Side-chain swaps in an antibody Fv against a Microcystis Hfq-related protein

The target was an Hfq-related domain-containing protein from Microcystis.

Target sequence: MSQFDPGLPSIKQVQSYIQEKREVEIKLSTDDLLVGRILWQDVNCLYLVDHYDKPTLIWQQSLVYLRPKA

Starting Fv, with the heavy chain (HC) and light chain (LC) each numbered sequentially: VH: QVQLQQSGPRLVRPSQTLSLTCAISGDSVTSDDYAWSWIRQSPSRGLEWLGRTFYMVNWSNDYAVSVKSRITVNPDTSRNQFTLQLNSVTPEDTALYYCARSRLFGEGRYFGYWGQGTLVTVSS VL: QSALTQPASVSGSPGQSITISCTGTSSDDVDLDVVSWYQQHPDKAPKVLLYDVSKRPSGVSSRFSGSKSGNTASLTISGLQAEDQADYHCSSSLKSYTRVFGGGTKLTVL

This is the structural model for those sequences.
Amino acid sequence: MSQFDPGLPSIKQVQSYIQEKREVEIKLSTDDLLVGRILWQDVNCLYLVDHYDKPTLIWQQSLVYLRPKA
Amino acid sequence: QVQLQQSGPRLVRPSQTLSLTCAISGDSVTSDDYAWSWIRQSPSRGLEWLGRTFYMVNWSNDYAVSVKSRITVNPDTSRNQFTLQLNSVTPEDTALYYCARSRLFGEGRYFGYWGQGTLVTVSS
Amino acid sequence: QSALTQPASVSGSPGQSITISCTGTSSDDVDLDVVSWYQQHPDKAPKVLLYDVSKRPSGVSSRFSGSKSGNTASLTISGLQAEDQADYHCSSSLKSYTRVFGGGTKLTVL
């Protein structure tokens, strides 16, 4: 189990998206593309809520990329 | 058993701020299972969801587009309540105001508990 | 204008079945998979009858049922009773993290 380091640039960037309620696109290793806002993160997971308030708990090792939605 | 008890003035002058309070018993406003909403009802517009507050790690709000520029919904954790503030009111804001609880996310996101309603008249 | 449209009124006789529709006016903006239905008697707060299209909370009569087809959700009341005379509202999630209600339907029991 890896330790959560809030000082990492990646963690800080995601944390800024959470604070801003920024919509993001998340590509999963399954090739699924998810769109929504991240409400929180921890060492293992991102909690994403889509446009209709439908939540998805995403395990971080399944991520390919995450980017802000234009 | 969960109960929502509303309080606040019934008459507000145009251009002033409408403020209502919803006190919660049998549950906590900080519960991360639920969202705390304000909904109003008028003969011309029917039921109209205005906005909500909820706690999940941090406090968040969502507001209906029609009132987003004038509305604030705030929790008060010390008194286990939440409030509505609607700025710059006009007679079009005259309505019966309800507070309500819904599940925050997932299945069953319906309004299962409602306050008793507060009729607010906006007039000179 | 609400993103959900309901008929203004419906009527029926005791013992009959009636159906109230709730139609999305912009199907891309409303998620009818999470529609809920409320009954409201005069001077009372709304009471939930159905959620997630067809599910009933504990204590709600099986005379109330729901369905969805295309961009229209429906509430059906079977075995109509005088006590069913009330206003009926649908509600769902609106794209943009918000909620919406239909305009309401007045049910008259003849």
């Amino acid at each position: 189990m890896s330790q959560f380091d809030p000082g990492l640039p990646s963690i800080k960037q995601v944390q800024s998206y959470i604070q801003e309620k920024r919509e993001v696109e998340i590509k999963l290793s399954t090739d699924d593309l998810l769109v929504g806002r991240i409400l929180w993160q921890d060492v293992n997971c991102l909690y994403l809520v889509d446009h209709y308030d439908k939540p998805t708990l995403i395990w971080q090792q399944s991520l390919v990329y995450l980017r802000p939605k234009a | 058993q969960v109960q929502l008890q509303q309080s606040g003035p019934r008459l507000v002058r145009p251009s002033q701020t409408l403020s209502l309070t919803c006190a919660i018993s049998g549950d906590s406003v900080t519960s991360d299972d639920y969202a705390w909403s304000w909904i109003r009802q008028s003969p011309s517009r029917g039921l109209e969801w205005l906005g909500r507050t909820f706690y999940m790690v941090n406090w968040s709000n969502d507001y209906a587009v029609s009132v987003k520029s004038r509305i604030t919904v705030n929790p008060d954790t010390s008194r286990n309540q939440f409030t509505l503030q609607l700025n710059s009111v006009t007679p079009e804001d005259t309505a019966l105001y309800y507070c309500a609880r819904s599940r925050l996310f997932g299945e069953g996101r319906y309004f299962g508990y409602w306050g008793q309603g507060t009729l607010v008249t906006v007039s000179s | 204008q609400s993103a959900l449209t309901q008929p203004a009124s419906v009527s029926g006789s005791p013992g009959q079945s009636i159906t109230i529709s709730c139609t999305g006016t912009s199907s891309d903006d409303v998620d009818l998979d999470v529609v809920s239905w409320y009954q409201q008697h005069p001077d009372k707060a709304p009471k939930v009858l159905l959620y997630d299209v067809s599910k009933r909370p504990s204590g709600v009569s099986s005379r109330f049922s729901g369905s969805k087809s295309g961009n229209t959700a429906s509430l059906t009341i079977s075995g109509l009773q005088a006590e069913d005379q009330a206003d009926y509202h649908c509600s769902s999630s609106l794209k943009s993290y918000t909620r919406v209600f239909g305009g309401g339907t007045k049910l008259t029991v003849l």

All structures and outcomes here were computed, and none was measured at the bench.

The first mutant combined HC F105->H with LC K95->S, and its predicted interaction lost much of the starting design's strength. HC F105, in CDR-H3, had rested against target L39, Y47, V49, D53 and P55, and LC K95, in CDR-L3, against target H51 and Y52. Histidine may have been too polar for the largely hydrophobic first patch, but the mutant could not be placed reliably and neither swap was isolated. Both were dropped.

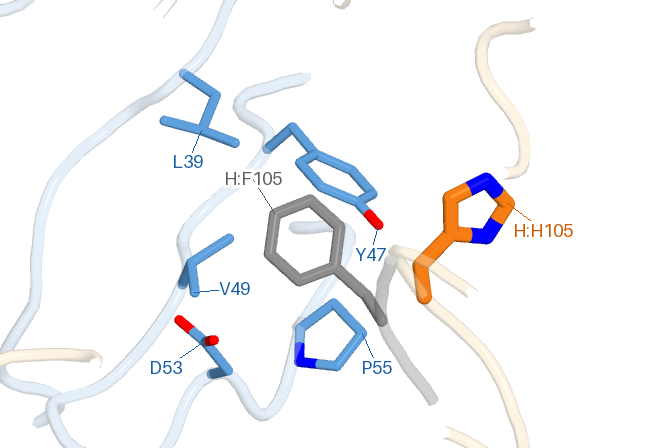
HC F105->H laid onto the earlier pose, with the old side chain gray, the new one orange, and target L39, Y47, V49, D53 and P55 blue. In every panel, a dashed line is a polar contact in that particular model; the discussion ignores those that don't recur across predictions.

LC D31->L, in CDR-L1, strengthened the predicted interaction. The aspartate had touched target Y52 and formed a salt bridge with target K54. Leucine gave up the bridge and lay against both target H51 and Y52, suggesting that covering these rings was worth more than the charge pair. Elsewhere, target D53 gained a backbone hydrogen bond with HC G106 and a salt bridge with HC R109. Target Y52 traded LC D28 and K95 for LC V34, and HC M56 left target W40. This became the best design so far.

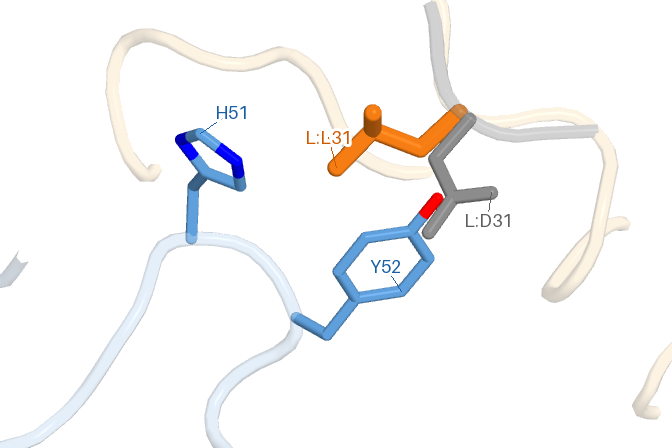
LC D31->L beside target H51 and Y52, with the old binder laid onto the new pose.

The binder bearing HC V57->P and LC Y97->F was predicted to engage the target about as tightly as the best design so far. Proline, in CDR-H2, kept valine's contact with target W40. Phenylalanine, in CDR-L3, lost tyrosine's hydrogen bond and packing with target E23, but stayed on target R37, D50 and H51 and added G36. Neither swap was kept.

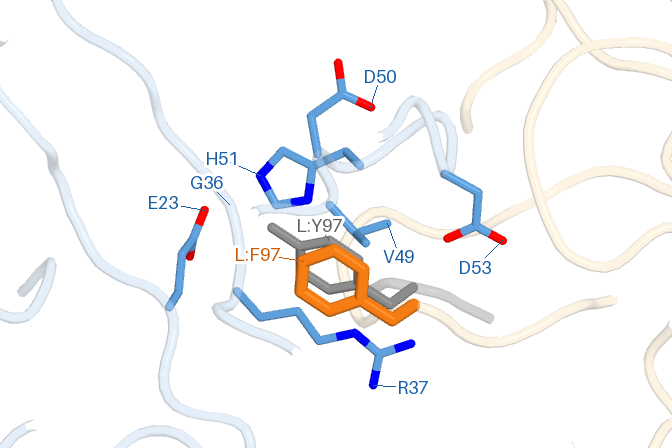
LC Y97->F among target E23, G36, R37, D50 and H51.

With LC Y97->N, the modelled interaction fell far below that of the best design so far. Asparagine made hydrogen bonds to target D53 and the backbone of target D50 and H51, but no longer packed against target E23 or D50. The HC G106 bond to target D53 also disappeared. New polar contacts apparently could not replace a broad aromatic face, and tyrosine stayed.

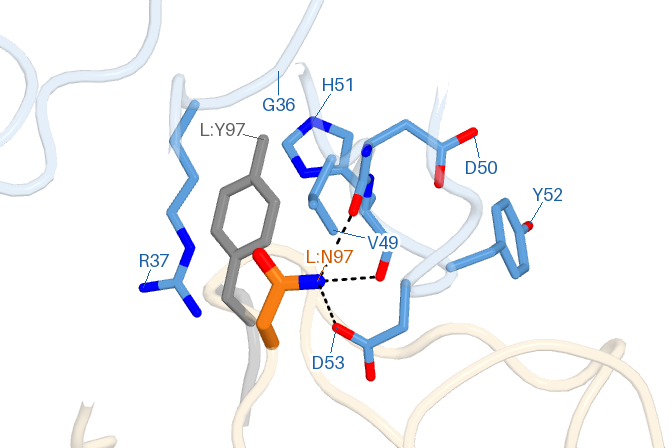
LC Y97->N near target R37, D50, H51 and D53.

HC F105->K greatly weakened the predicted interaction. Where phenylalanine had covered the patch around target L39, Y47, V49 and P55, lysine found no lasting contact. The binder shifted, and HC G106 lost its bond to target D53. A flexible, charged side chain probably suited this mostly nonpolar surface poorly. The swap was discarded.

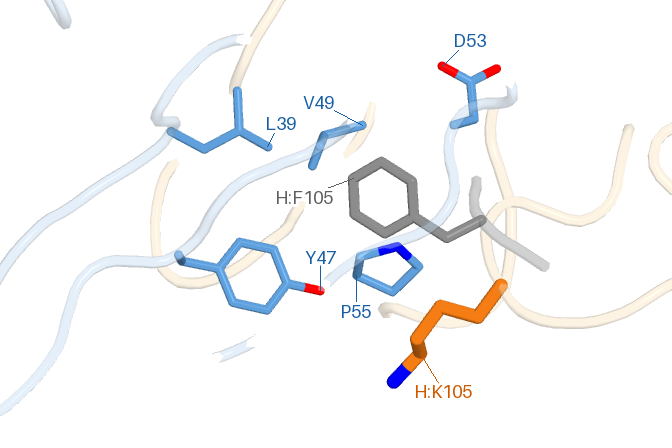
HC F105->K with target L39, Y47, V49, D53 and P55.

Carrying LC Y97->F alone, the binder was expected to hold the target about as tightly as the best design so far. The ring still met target R37, D50 and H51, with a backbone hydrogen bond to H51, while the contacts with target E23 went. The tyrosine hydroxyl therefore looked dispensable, provided the ring remained. The swap was not carried forward.

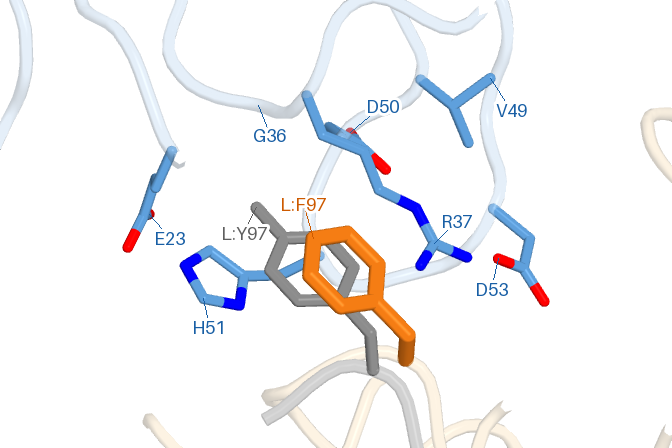
LC Y97->F alongside target E23, R37, D50 and H51.

The mutant with HC R52->Y and LC D33->V lost a great deal of predicted strength against the best design so far. HC R52, in CDR-H2, had formed a salt bridge with target D53 despite lying near the positive target R37. LC D33, in CDR-L1, had only grazed target Y52. Losing the bridge was a plausible cause, but no dependable pose emerged and the two effects could not be separated. Both swaps were dropped.

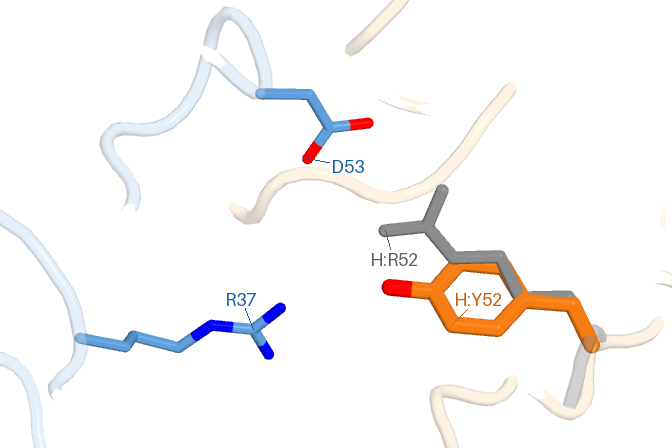
HC R52->Y laid onto the earlier pose, beside target R37 and D53.

HC V57->Y with HC N61->W left the predicted interaction essentially unchanged. Tyrosine sat against target W40 as valine had, and tryptophan preserved the backbone hydrogen bond to target K21, a bond that needs no particular side chain. The extra bulk in CDR-H2 found no new partners and was not retained.

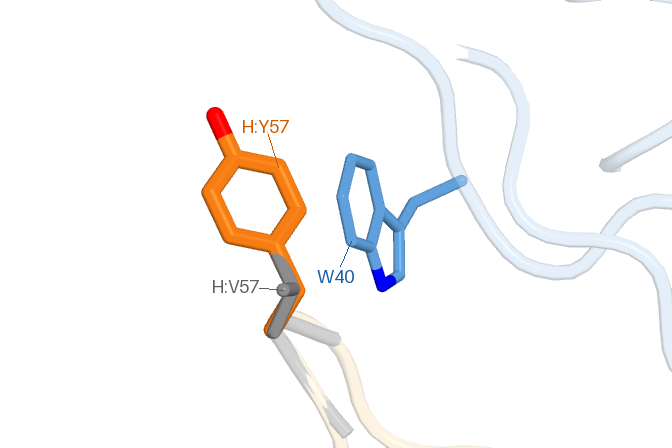
HC V57->Y beside target W40.

The binder bearing HC N61->H and HC G106->Y was predicted to engage less tightly than the best design so far. Histidine only brushed target K21, without the earlier hydrogen bond. Tyrosine, in CDR-H3, kept glycine's backbone bond with target D53 and reached target K54, but neighbouring HC F105 came away from target D53. Either the lost bond or crowding in the loop could have been responsible. Neither swap was kept.

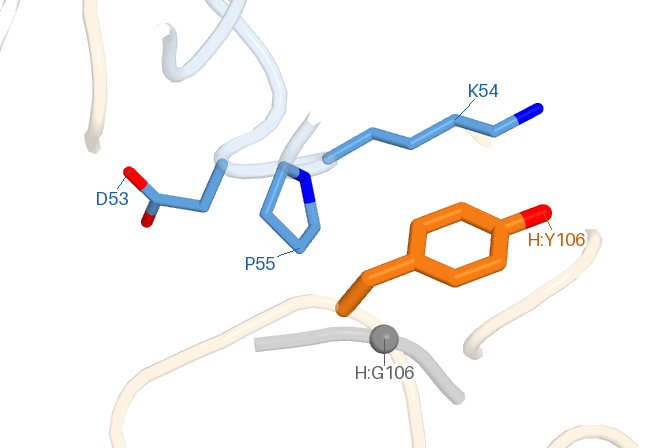
HC G106->Y with target D53, K54 and P55.

With HC R52->Y and HC R109->N, the computed interaction was far weaker than in the best design so far. Both arginines had formed salt bridges with target D53, and HC R109, in CDR-H3, had also bonded to the backbone of target Y52. The mutant's placement was too uncertain to read, but removing both positive partners of that aspartate seemed a likely cause. The arginines stayed.

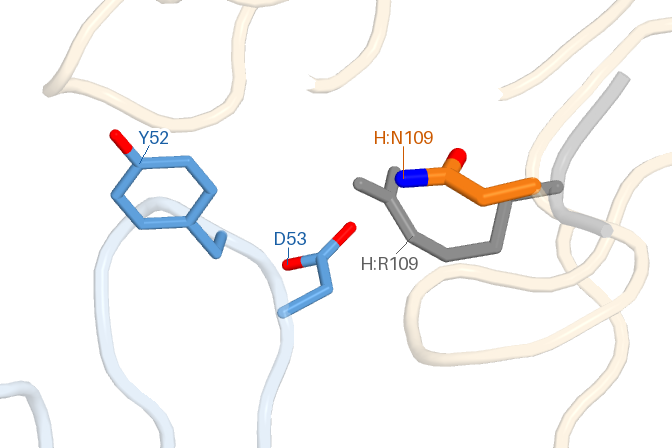
HC R109->N laid onto the earlier pose, near target Y52 and D53.

Together, LC K95->R and LC Y97->W strengthened the predicted interaction. Lysine had simply leaned on target H51. Arginine added a backbone hydrogen bond to it and a salt bridge with target E23, although it approached the like-charged target K69. Tryptophan lost tyrosine's hydrogen bond to target E23 but kept its packing, extended to target G36 and bonded to the backbone of target D50. LC D33 also settled against target Y52 with a hydrogen bond. Charge pairing and the wider ring may both have helped, and the pair joined the best design so far.

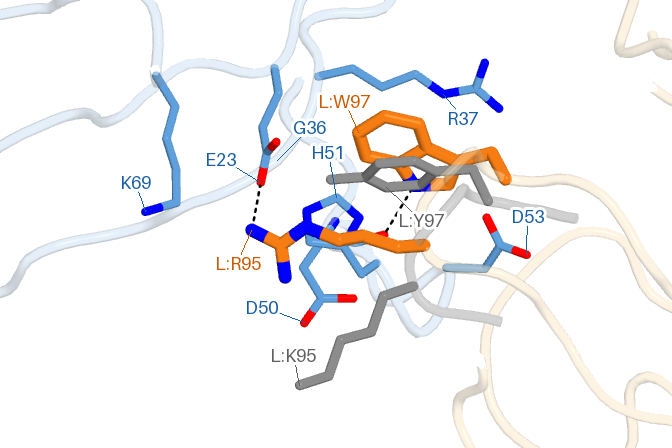
LC Y97->W and LC K95->R among target E23, G36, R37, D50, H51 and K69.

With HC V57->P alone, the binder was modelled as holding on about as tightly as the best design so far. Proline again took valine's place against target W40, suggesting that either small nonpolar residue would serve. Valine was retained.

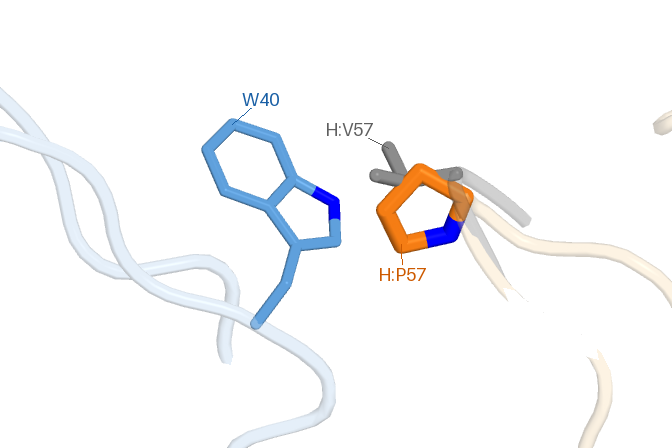
HC V57->P beside target W40.

The interaction made by the LC L31->V and LC R95->Q mutant was predicted to be much weaker than that of the best design so far. The shorter valine reached target Y52 but not H51. Glutamine still touched target H51, but lost the hydrogen bond to it and the salt bridge with target E23. Target Y52 also lost its LC D33 hydrogen bond and LC V34 contact, though HC M56 regained target W40. Reduced reach and lost charge probably loosened this region, and both swaps were rejected.

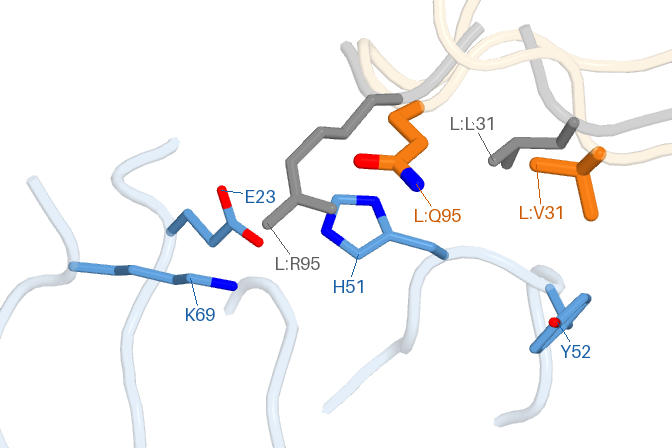
LC R95->Q and LC L31->V with target E23, H51, Y52 and K69.

HC F54->Q with HC N58->L, both in CDR-H2, made the predicted interaction stronger. Phenylalanine had only skimmed target R37 and L39, and glutamine skimmed just R37. Leucine packed against target W40, where asparagine had had no stable partner. HC M56 gained target V49, and HC D62 gained a salt bridge with target K21, while HC F105 left target L39, Y47 and V49 and picked up K54. Covering the tryptophan may have helped, but so may the wider rearrangement. Both swaps were carried forward.

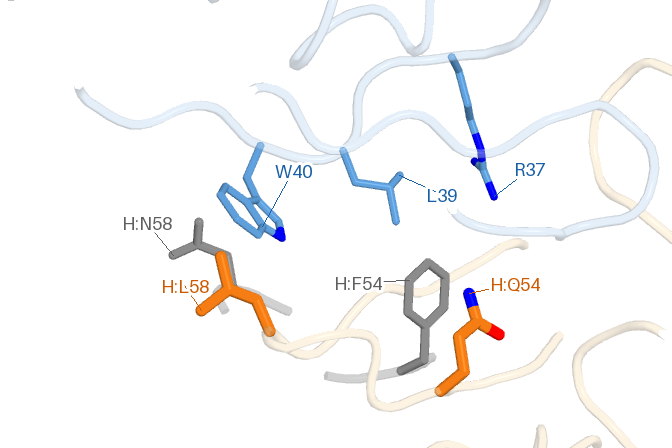
HC F54->Q and HC N58->L near target R37, L39 and W40.

The binder bearing HC M56->L was expected to engage about as tightly as the best design so far. Methionine, in CDR-H2, had lain against target L39, Y47 and V49. Leucine made only glancing contact with target L39, W40 and Y47, and HC V57 left target W40. The thinner contacts did not explain the unchanged outcome. Methionine stayed.

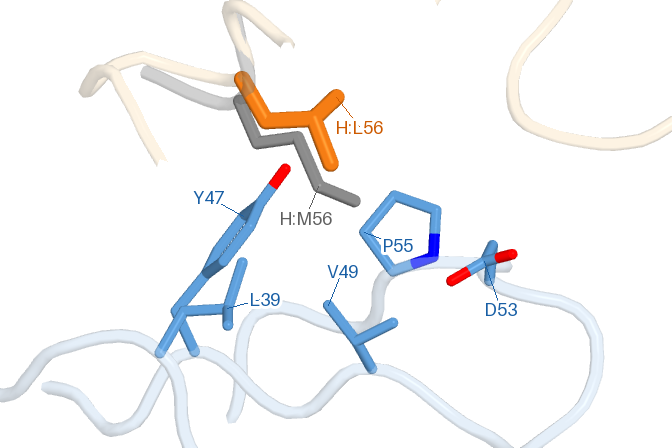
HC M56->L with target L39, Y47 and V49.

With HC R52->S and HC V57->K, the predicted interaction dropped far below that of the best design so far. Serine lost the salt bridge to target D53 and found nothing steady in its place. Lysine kept target W40 but lost Y47, while HC M56 gained a backbone hydrogen bond to target W40. Since HC V57 had tolerated other swaps, the missing arginine was the likelier cause, though lysine's charge could also have hurt. Neither was kept.

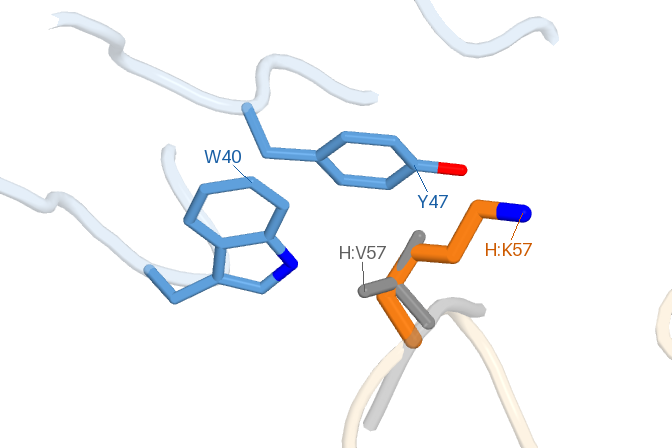
HC V57->K beside target W40 and Y47.

The best design overall carried HC F54->Q and N58->L with LC D31->L, K95->R and Y97->W. Its interface was modelled with confidence, and its predicted interaction was far stronger than the starting design's.

Final sequence: VH: QVQLQQSGPRLVRPSQTLSLTCAISGDSVTSDDYAWSWIRQSPSRGLEWLGRTQYMVLWSNDYAVSVKSRITVNPDTSRNQFTLQLNSVTPEDTALYYCARSRLFGEGRYFGYWGQGTLVTVSS VL: QSALTQPASVSGSPGQSITISCTGTSSDDVLLDVVSWYQQHPDKAPKVLLYDVSKRPSGVSSRFSGSKSGNTASLTISGLQAEDQADYHCSSSLRSWTRVFGGGTKLTVL

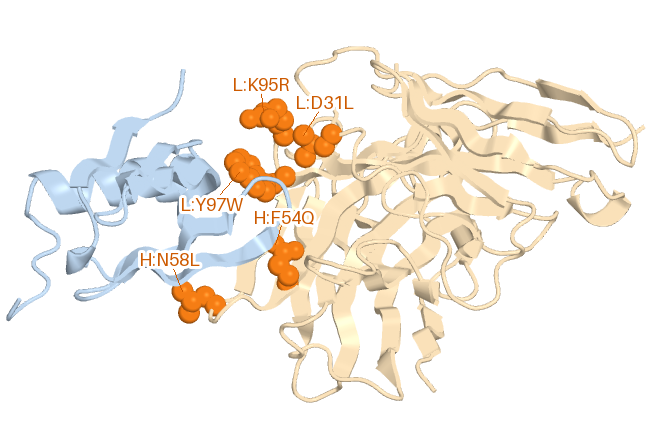
The whole final complex, with the target pale blue, the binder pale orange and the side chains that differ from the start as orange spheres.

On the light chain, the predictions favored leucine at LC 31 to cover target H51 and Y52, and an aromatic ring at LC 97 over target R37, D50 and H51. The best version paired tryptophan there with an arginine at LC 95 reaching target E23. On the heavy chain, they favored arginines at HC 52 and 109 around target D53, although these were only replaced alongside other swaps. They also favored phenylalanine at HC 105 and nonpolar side chains at HC 56 to 58 against target L39, W40, Y47 and V49, with some latitude at HC 56 and 57. They argued against lysine at HC 105, a small polar residue at LC 97, shortening LC 31 while neutralizing LC 95, and taking positive partners away from target D53.